# Editing a nanobody against a polymerase nucleotidyl transferase domain-containing protein

The target is a polymerase nucleotidyl transferase domain-containing protein from Pseudomonadota.

Target sequence: MHLSIAQARDALAALCRRHHIERLEVFGSAARGDDFKPQSDADLLVSFEPGYRVGLDEWDAARRDFEALLGRRVDLVQAGAVRNPFVLRQIERERELLYAA

Starting nanobody, numbered sequentially along the chain: QVQLVESGGGSVQAGGSLRLSCAASGRTDSVNYMAWFRQAPGKERENVAVIVLKIDIAYYAESVKGRFTISRDNAKNTVYLQMNSLKPEDTAVYYCAALEKKYFDYYDASSYQYWGQGTQVTVSS

The predicted pose of the binder on its target:
Amino acid sequence: MHLSIAQARDALAALCRRHHIERLEVFGSAARGDDFKPQSDADLLVSFEPGYRVGLDEWDAARRDFEALLGRRVDLVQAGAVRNPFVLRQIERERELLYAA
Amino acid sequence: QVQLVESGGGSVQAGGSLRLSCAASGRTDSVNYMAWFRQAPGKERENVAVIVLKIDIAYYAESVKGRFTISRDNAKNTVYLQMNSLKPEDTAVYYCAALEKKYFDYYDASSYQYWGQGTQVTVSS
Repeated sequence: MHLSIAQARDALAALCRRHHIERLEVFGSAARGDDFKPQSDADLLVSFEPGYRVGLDEWDAARRDFEALLGRRVDLVQAGAVRNPFVLRQIERERELLYAA
Repeated sequence: QVQLVESGGGSVQAGGSLRLSCAASGRTDSVNYMAWFRQAPGKERENVAVIVLKIDIAYYAESVKGRFTISRDNAKNTVYLQMNSLKPEDTAVYYCAALEKKYFDYYDASSYQYWGQGTQVTVSS
């Protein structure tokens, strides 16, 4: 896990609580810690609390707040929404836990 | 243009507390991050704390976590650094900094566009 993500763990937890997120994980270059540059996107895997309805506005607000927190673009991906088996295998290999309620 | 003025530095005994203030003036509505940095003699300037103004959430260097708190006054353009349980190794010039850009490494001093003059903090054994 890249240091800039690891250092943000407590702040990420606060933001998860604000946005009704029960589980947050990192994958991709930020999780591997290789080739993660200042302009690199952060790939985040999110699960919202059961019963929390997530529309476009709620999704966009969460993504924008993670971007402000991390100082970079964020690719926010909902857990269970990925259907491509090659992408799923990559995520399973790389994923690291940041926050669990 | 943003002008930053620090105050509140001084000398204290180890275990003591100080509160630094950073008053911002000018075109402050475009500032996204404010931060405290410090520089001890013979060392590189290092990040101490950052506040992300849009979401009002703070970061801390590991060396100060649990002892220092960055905050702001919503009614004023002022950011504070409350420093508790001070140690001799906290002795440094403390600088307030501000950053307007949205996508930068906010813990890196080279990213910051505006700087205060610095205030000396000295912690005696």

All structures and binding changes here are computed predictions, unconfirmed by measurement.

## 1. Y106I

Is Y106I predicted to weaken or strengthen the binder's grip? To weaken it. In CDR3, Tyr106 lies against the target's Leu69, Leu70 and Gly71 and hydrogen-bonds to the Leu69 backbone. The mutant has no reliable pose, perhaps because short, beta-branched isoleucine fits this helix end poorly.

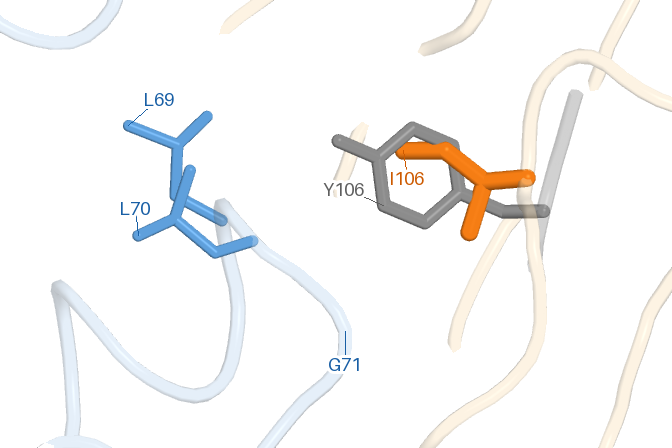
Y106I beside the target's Leu69, Leu70 and Gly71, with the old side chain gray, the new one orange and target residues blue. These views use one predicted model apiece and draw its polar contacts as dashes; the text counts only contacts that most of the models share.

## 2. Y107L

What is the predicted net effect of Y107L? A loss in binding. Tyr107, also in CDR3, rests on the target's helical Ser4. With leucine the complex cannot be modelled confidently, so the ring may help seat the loop in this design.

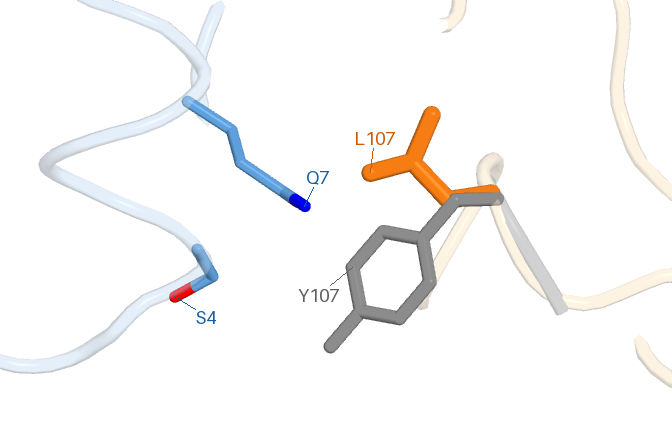
Y107L near the target's Ser4 and Gln7.

## 3. I57L

Does I57L make this a weaker binder? Yes, the prediction is weaker. CDR2's Ile57 touches Ala11, Leu15 and Arg18 along a target helix, whereas the mutant's placement is uncertain. Leucine is similarly hydrophobic but branches farther out, which suggests that shape matters here.

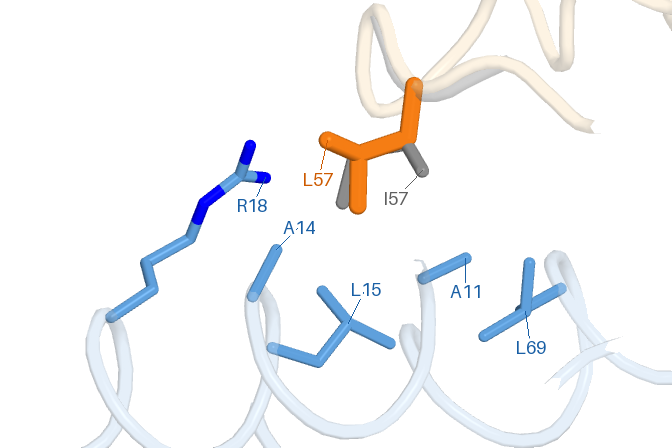
I57L with the target's Ala11, Leu15 and Arg18.

## 4. Y33K + I57L + A58L + Y59W

Is Y33K + I57L + A58L + Y59W predicted to be the better binder? No, it is predicted worse. CDR1's Tyr33 hydrogen-bonds to the target's Ala68 backbone. In CDR2, Ala58 grazes the target's Ala11, and Tyr59 covers Ala8 and Leu69, bonding to the latter's backbone. Both hydroxyls go, and no dependable pose emerges. I57L already fares poorly alone, so the other edits cannot be judged.

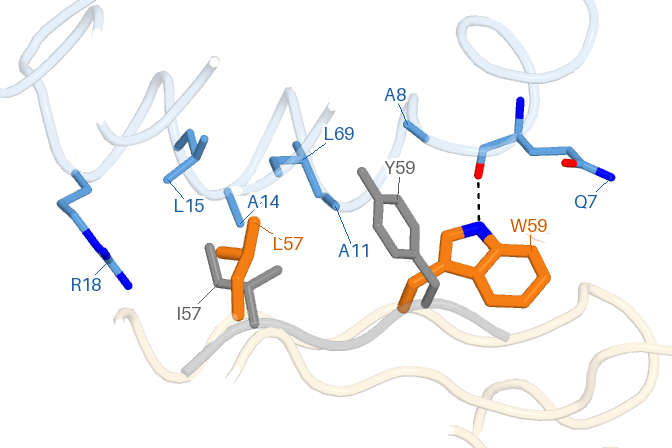
I57L and Y59W among the target's Ala8, Ala11, Leu15 and Leu69.

## 5. Y33R + I55T + F104G + Y106I

Does Y33R + I55T + F104G + Y106I compromise binding relative to the current lead? Yes, by prediction. CDR2's Ile55 leans on the target's Asp65 and Leu69, its backbone bonding to Arg18, and threonine offers less nonpolar surface. CDR3's Phe104 only brushes the target's Gly71. The mutant's pose is unresolved, and the unfavorable Y106I could suffice to explain the loss.

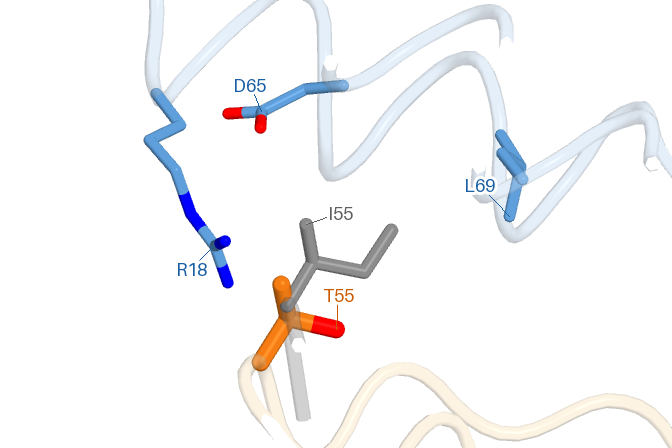
I55T, laid onto the earlier design's pose, with the target's Arg18, Asp65 and Leu69.

## 6. I57V + Y59W + F104L + Y106V

Does I57V + Y59W + F104L + Y106V make the association less stable? Yes, in the model it does. Valine shortens the binder's reach toward the target's Leu15 from position 57 and toward Leu69 from 106, while tryptophan adds bulk near Ala8. Any of these might hurt, but without a trustworthy pose the cause stays open.

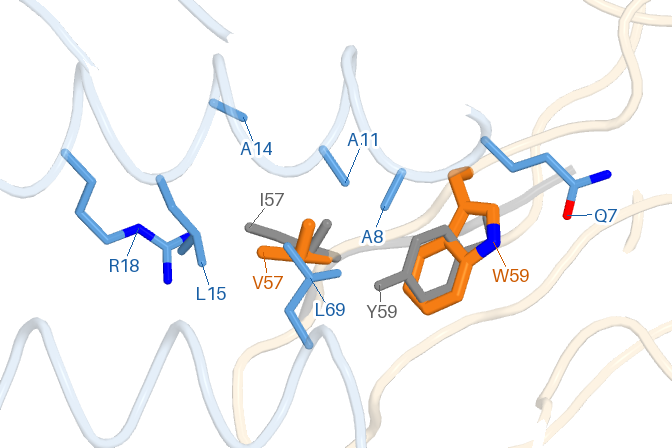
I57V and Y59W near the target's Ala8, Ala11, Leu15 and Leu69.

## 7. Y103F

Should we expect Y103F to loosen or tighten the grip? To loosen it. CDR3's Tyr103 lies against the target's Arg72 and Arg73 and hydrogen-bonds to Glu67. Phenylalanine lacks only the hydroxyl, yet the mutant finds no clear pose, suggesting that this polar tip matters in the starting design.

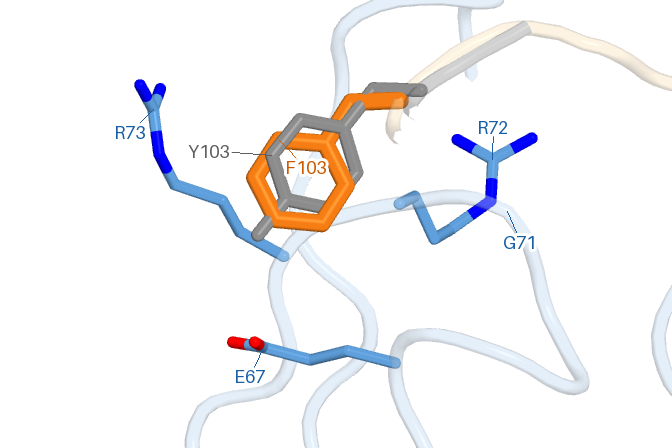
Y103F with the target's Glu67, Arg72 and Arg73.

## 8. I57M + F104G + Y106L + D108L

What net change is predicted for I57M + F104G + Y106L + D108L? A gain in binding, making this the current lead.

Flexible Met57 contacts the target's Ala14 and Leu15, leaving Ala11 and Arg18. Gly104 forms a backbone-to-backbone hydrogen bond with the target's Gly71, perhaps because glycine lets the loop approach more closely. Leu106 keeps only the Gly71 contact, and CDR3 position 108 has no lasting contact before or after.

Elsewhere, the binder's Asn47 gains a hydrogen bond to Gln7, Ile55 reaches Ala68 and Tyr107 reaches His2. Its Tyr103 loses the Glu67 bond, and Asp105 leaves Pro38. All four edits carry forward, and none can be credited alone.

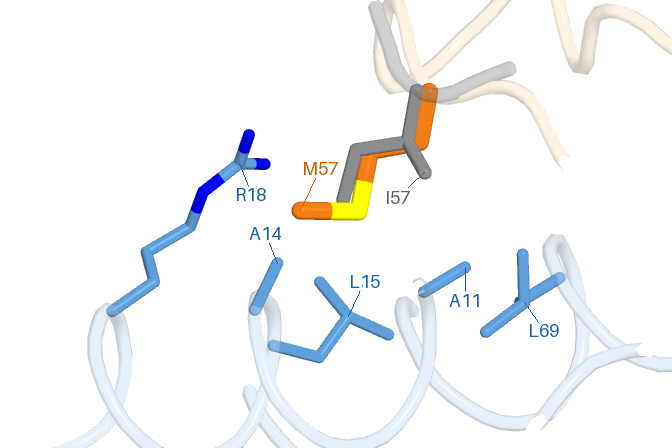
I57M with the target's Ala11, Ala14, Leu15 and Arg18.

## 9. Q113D

Does Q113D weaken binding? No, predicted binding is about the same. Neither side chain at this CDR3 position steadily touches the target, which may explain why the added charge matters little. The binder's Tyr103 and Asp105 pick up contacts with Arg73 and Pro38, but the edit is not kept.

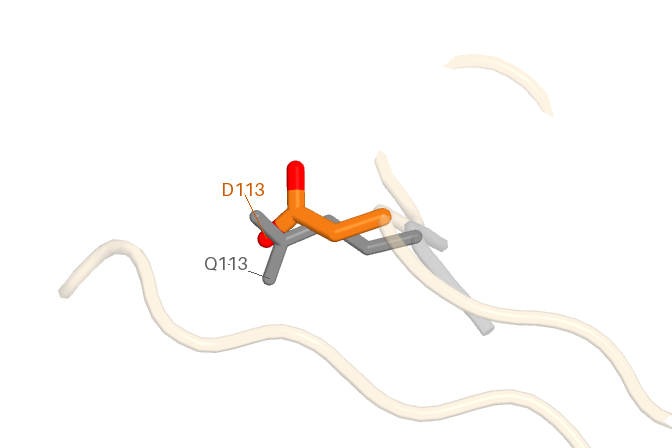
Q113D, with no target residue close enough to draw.

## 10. Y33F + I55L + Y59W + Y107R

Is Y33F + I55L + Y59W + Y107R predicted to outdo the current lead? No, it is predicted far worse. Phe33 cannot make tyrosine's hydrogen bond to the target's Ala68. The edits at 55 and 59 reshape side chains that meet the target's Leu69, and Arg107 brings charge where a ring covered His2, Leu3 and Ser4. No convincing pose remains to separate these effects.

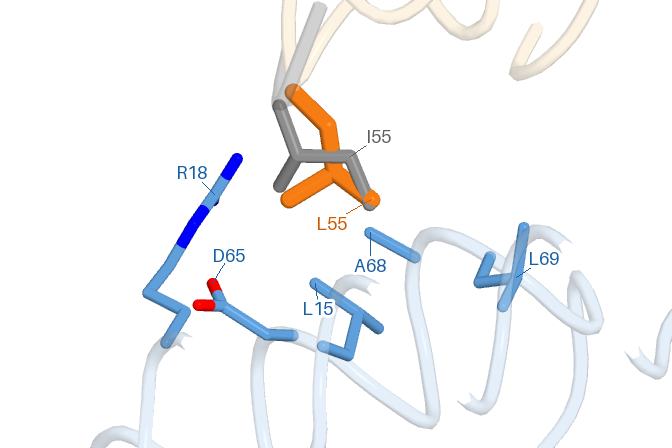
I55L among the target's Leu15, Asp65, Ala68 and Leu69.

## 11. V52L + I55M + Y59I + K102Q

Does V52L + I55M + Y59I + K102Q compromise binding? Yes, it is predicted to. The binder's Val52, Ile55 and Tyr59 all touch the target's Leu69 from CDR2, while CDR3's Lys102 lies against Gly71 and Arg72. The mutant cannot be placed reliably. Its CDR2 replacements are all hydrophobic, so altered fit may be responsible, though K102Q could contribute.

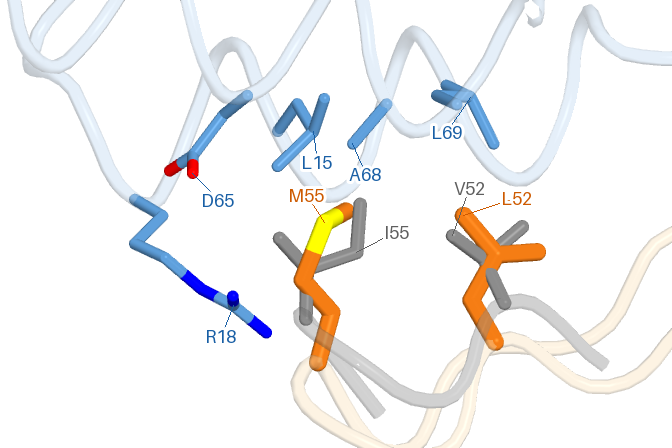
I55M and V52L near the target's Leu15, Ala68 and Leu69.

## 12. Y33R + M57I + L106Y + Y112W

Does Y33R + M57I + L106Y + Y112W destabilize the association? Yes, the modelled association is less stable. Arg33 preserves the hydrogen bond to the target's Ala68 backbone, and Ile57 returns to Ala11, Leu15 and Arg18, giving up Ala14. Tyr106 touches only Gly71, as leucine does, without recovering its original bond to Leu69. CDR3 position 112 stays out of steady contact. These contacts do not explain the loss.

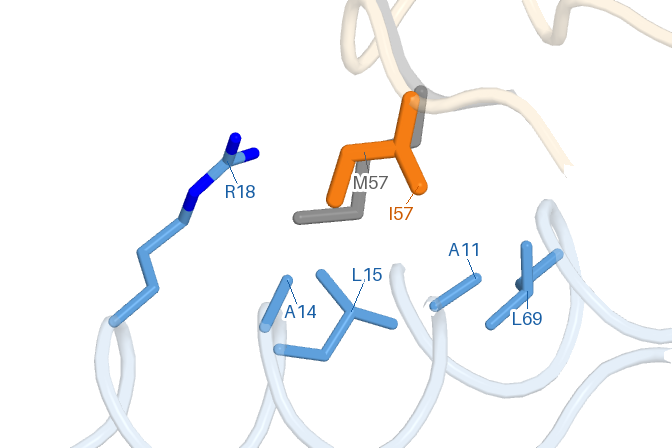
M57I with the target's Ala11, Ala14, Leu15 and Arg18.

## 13. V31T + Y33F + M57I + G104F

Is V31T + Y33F + M57I + G104F expected to weaken or strengthen the grip? To weaken it greatly. CDR1's Val31 has no stable contact to lose. However, Phe33 lacks the hydroxyl that bonds to the target's Ala68, Ile57 replaces the methionine on Ala14 and Leu15, and Phe104 may hinder the backbone bond to Gly71. With the pose uncertain, no single edit takes the blame.

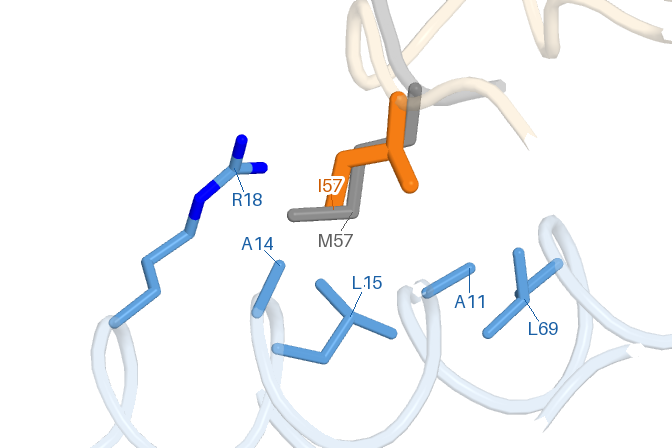
M57I near the target's Ala14 and Leu15.

## 14. L99T

What is the computed net effect of L99T? A gain in binding, so this mutant becomes the current lead. Neither leucine nor the smaller, polar threonine at this CDR3 position holds a target contact. The binder's Tyr103 gains contact with Arg73, while Leu106 loses Gly71. These shifts hardly explain the gain, which may arise indirectly through the loop's shape.

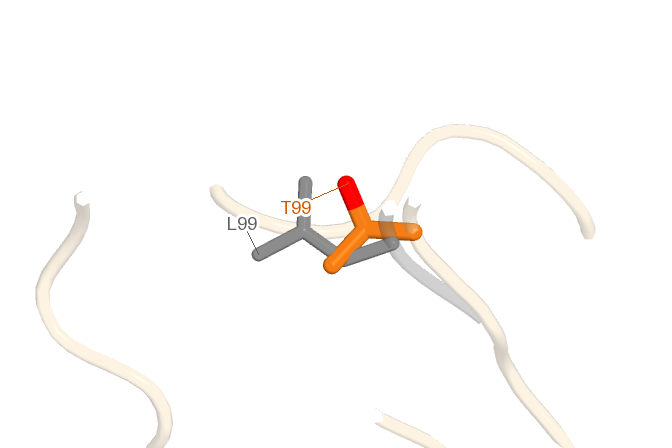
L99T, with no target residue near enough to show.

## 15. Y33K + V52S + Y103R + Y107R

Does Y33K + V52S + Y103R + Y107R make a weaker binder? Yes, far weaker by prediction. Ser52 removes nonpolar surface from the target's Ala68 and Leu69, and three tyrosines become positively charged. Arg103 would face the target's Arg72 and Arg73, making repulsion plausible, but there is no credible pose to confirm it.

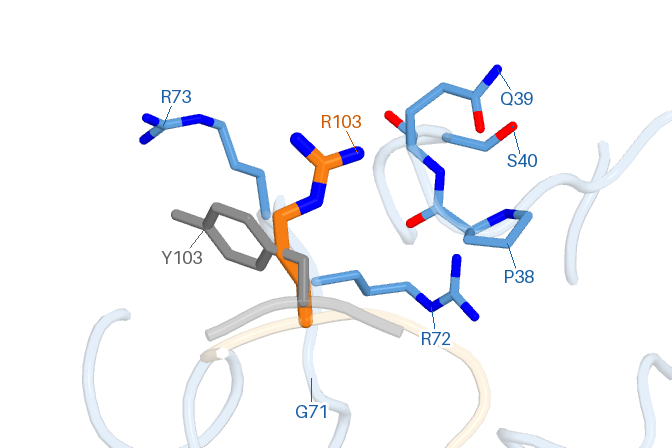
Y103R, laid onto the earlier design's pose, with the target's Gly71, Arg72 and Arg73.

## 16. Y107L

Is Y107L predicted to give the better binder on the current lead? Yes, far better, and it is kept. Tyr107 covers the target's His2, Leu3 and Ser4, whereas Leu107 settles along the helix on Leu3, Ser4 and Gln7. The binder's Tyr59 regains its bond to the Leu69 backbone, Asp105 returns to Pro38 and Leu106 to Gly71. Its Ile55 loses Asp65, and Tyr103 loses Gly71.

This same edit is unfavorable in the starting design. The intervening edits, mostly in CDR3, may position the loop so that leucine now fits.

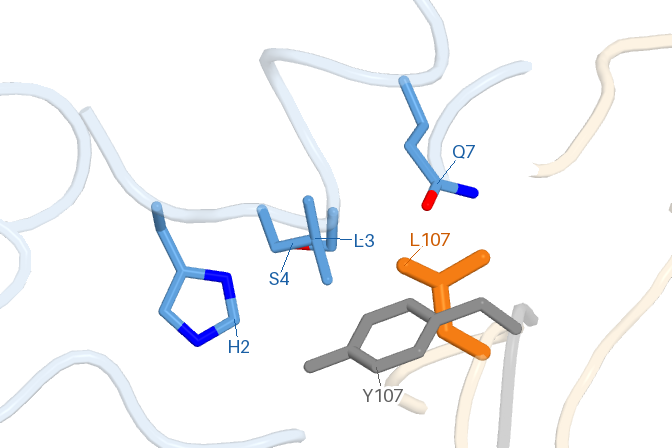
Y107L with the target's His2, Leu3, Ser4 and Gln7.

## What the predictions favor

The best design carries I57M + L99T + F104G + Y106L + Y107L + D108L. It is predicted to bind far better than the start, with a confidently modelled interface.

Final sequence: QVQLVESGGGSVQAGGSLRLSCAASGRTDSVNYMAWFRQAPGKERENVAVIVLKIDMAYYAESVKGRFTISRDNAKNTVYLQMNSLKPEDTAVYYCAATEKKYGDLLLASSYQYWGQGTQVTVSS

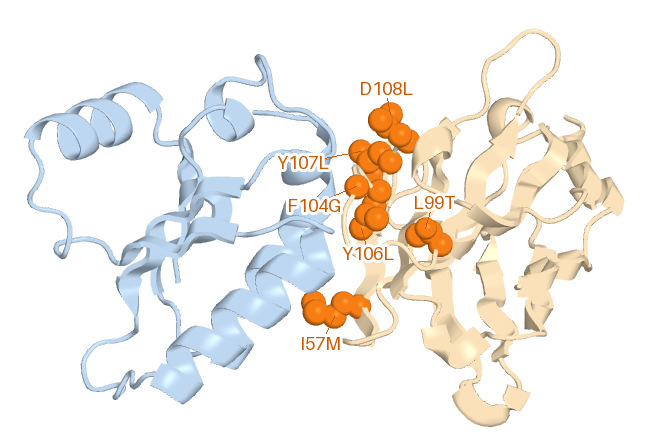
The whole final complex, with the target pale blue, the binder pale orange and side chains that differ from the start as orange spheres.

On the target's helices, the predictions favor closely fitted nonpolar side chains: Val52 and Ile55 over Ala68 and Leu69, Met57 on Ala11 and Leu15, and Leu107 on Leu3, Ser4 and Gln7. Leu107 is favored only with the other retained edits in place.

Around the helix end, they favor hydrogen bonds to the target's backbone, from Tyr33 to Ala68, Tyr59 to Leu69 and Gly104 to Gly71, with Leu106 resting on Leu70 and Gly71. Nearby, the binder's Tyr103 lies against Arg72 and Arg73. Salt bridges join the binder's Asp105 to Arg72 and its framework Lys65 to Asp10. Away from direct contact, threonine is preferred to leucine at 99.

Single edits to the starting design argue against leucine at 57, isoleucine at 106 and phenylalanine at 103. Replacing Tyr33 or Tyr59, or putting arginine at 103 or 107, also looks risky, though that evidence comes only from combined edits.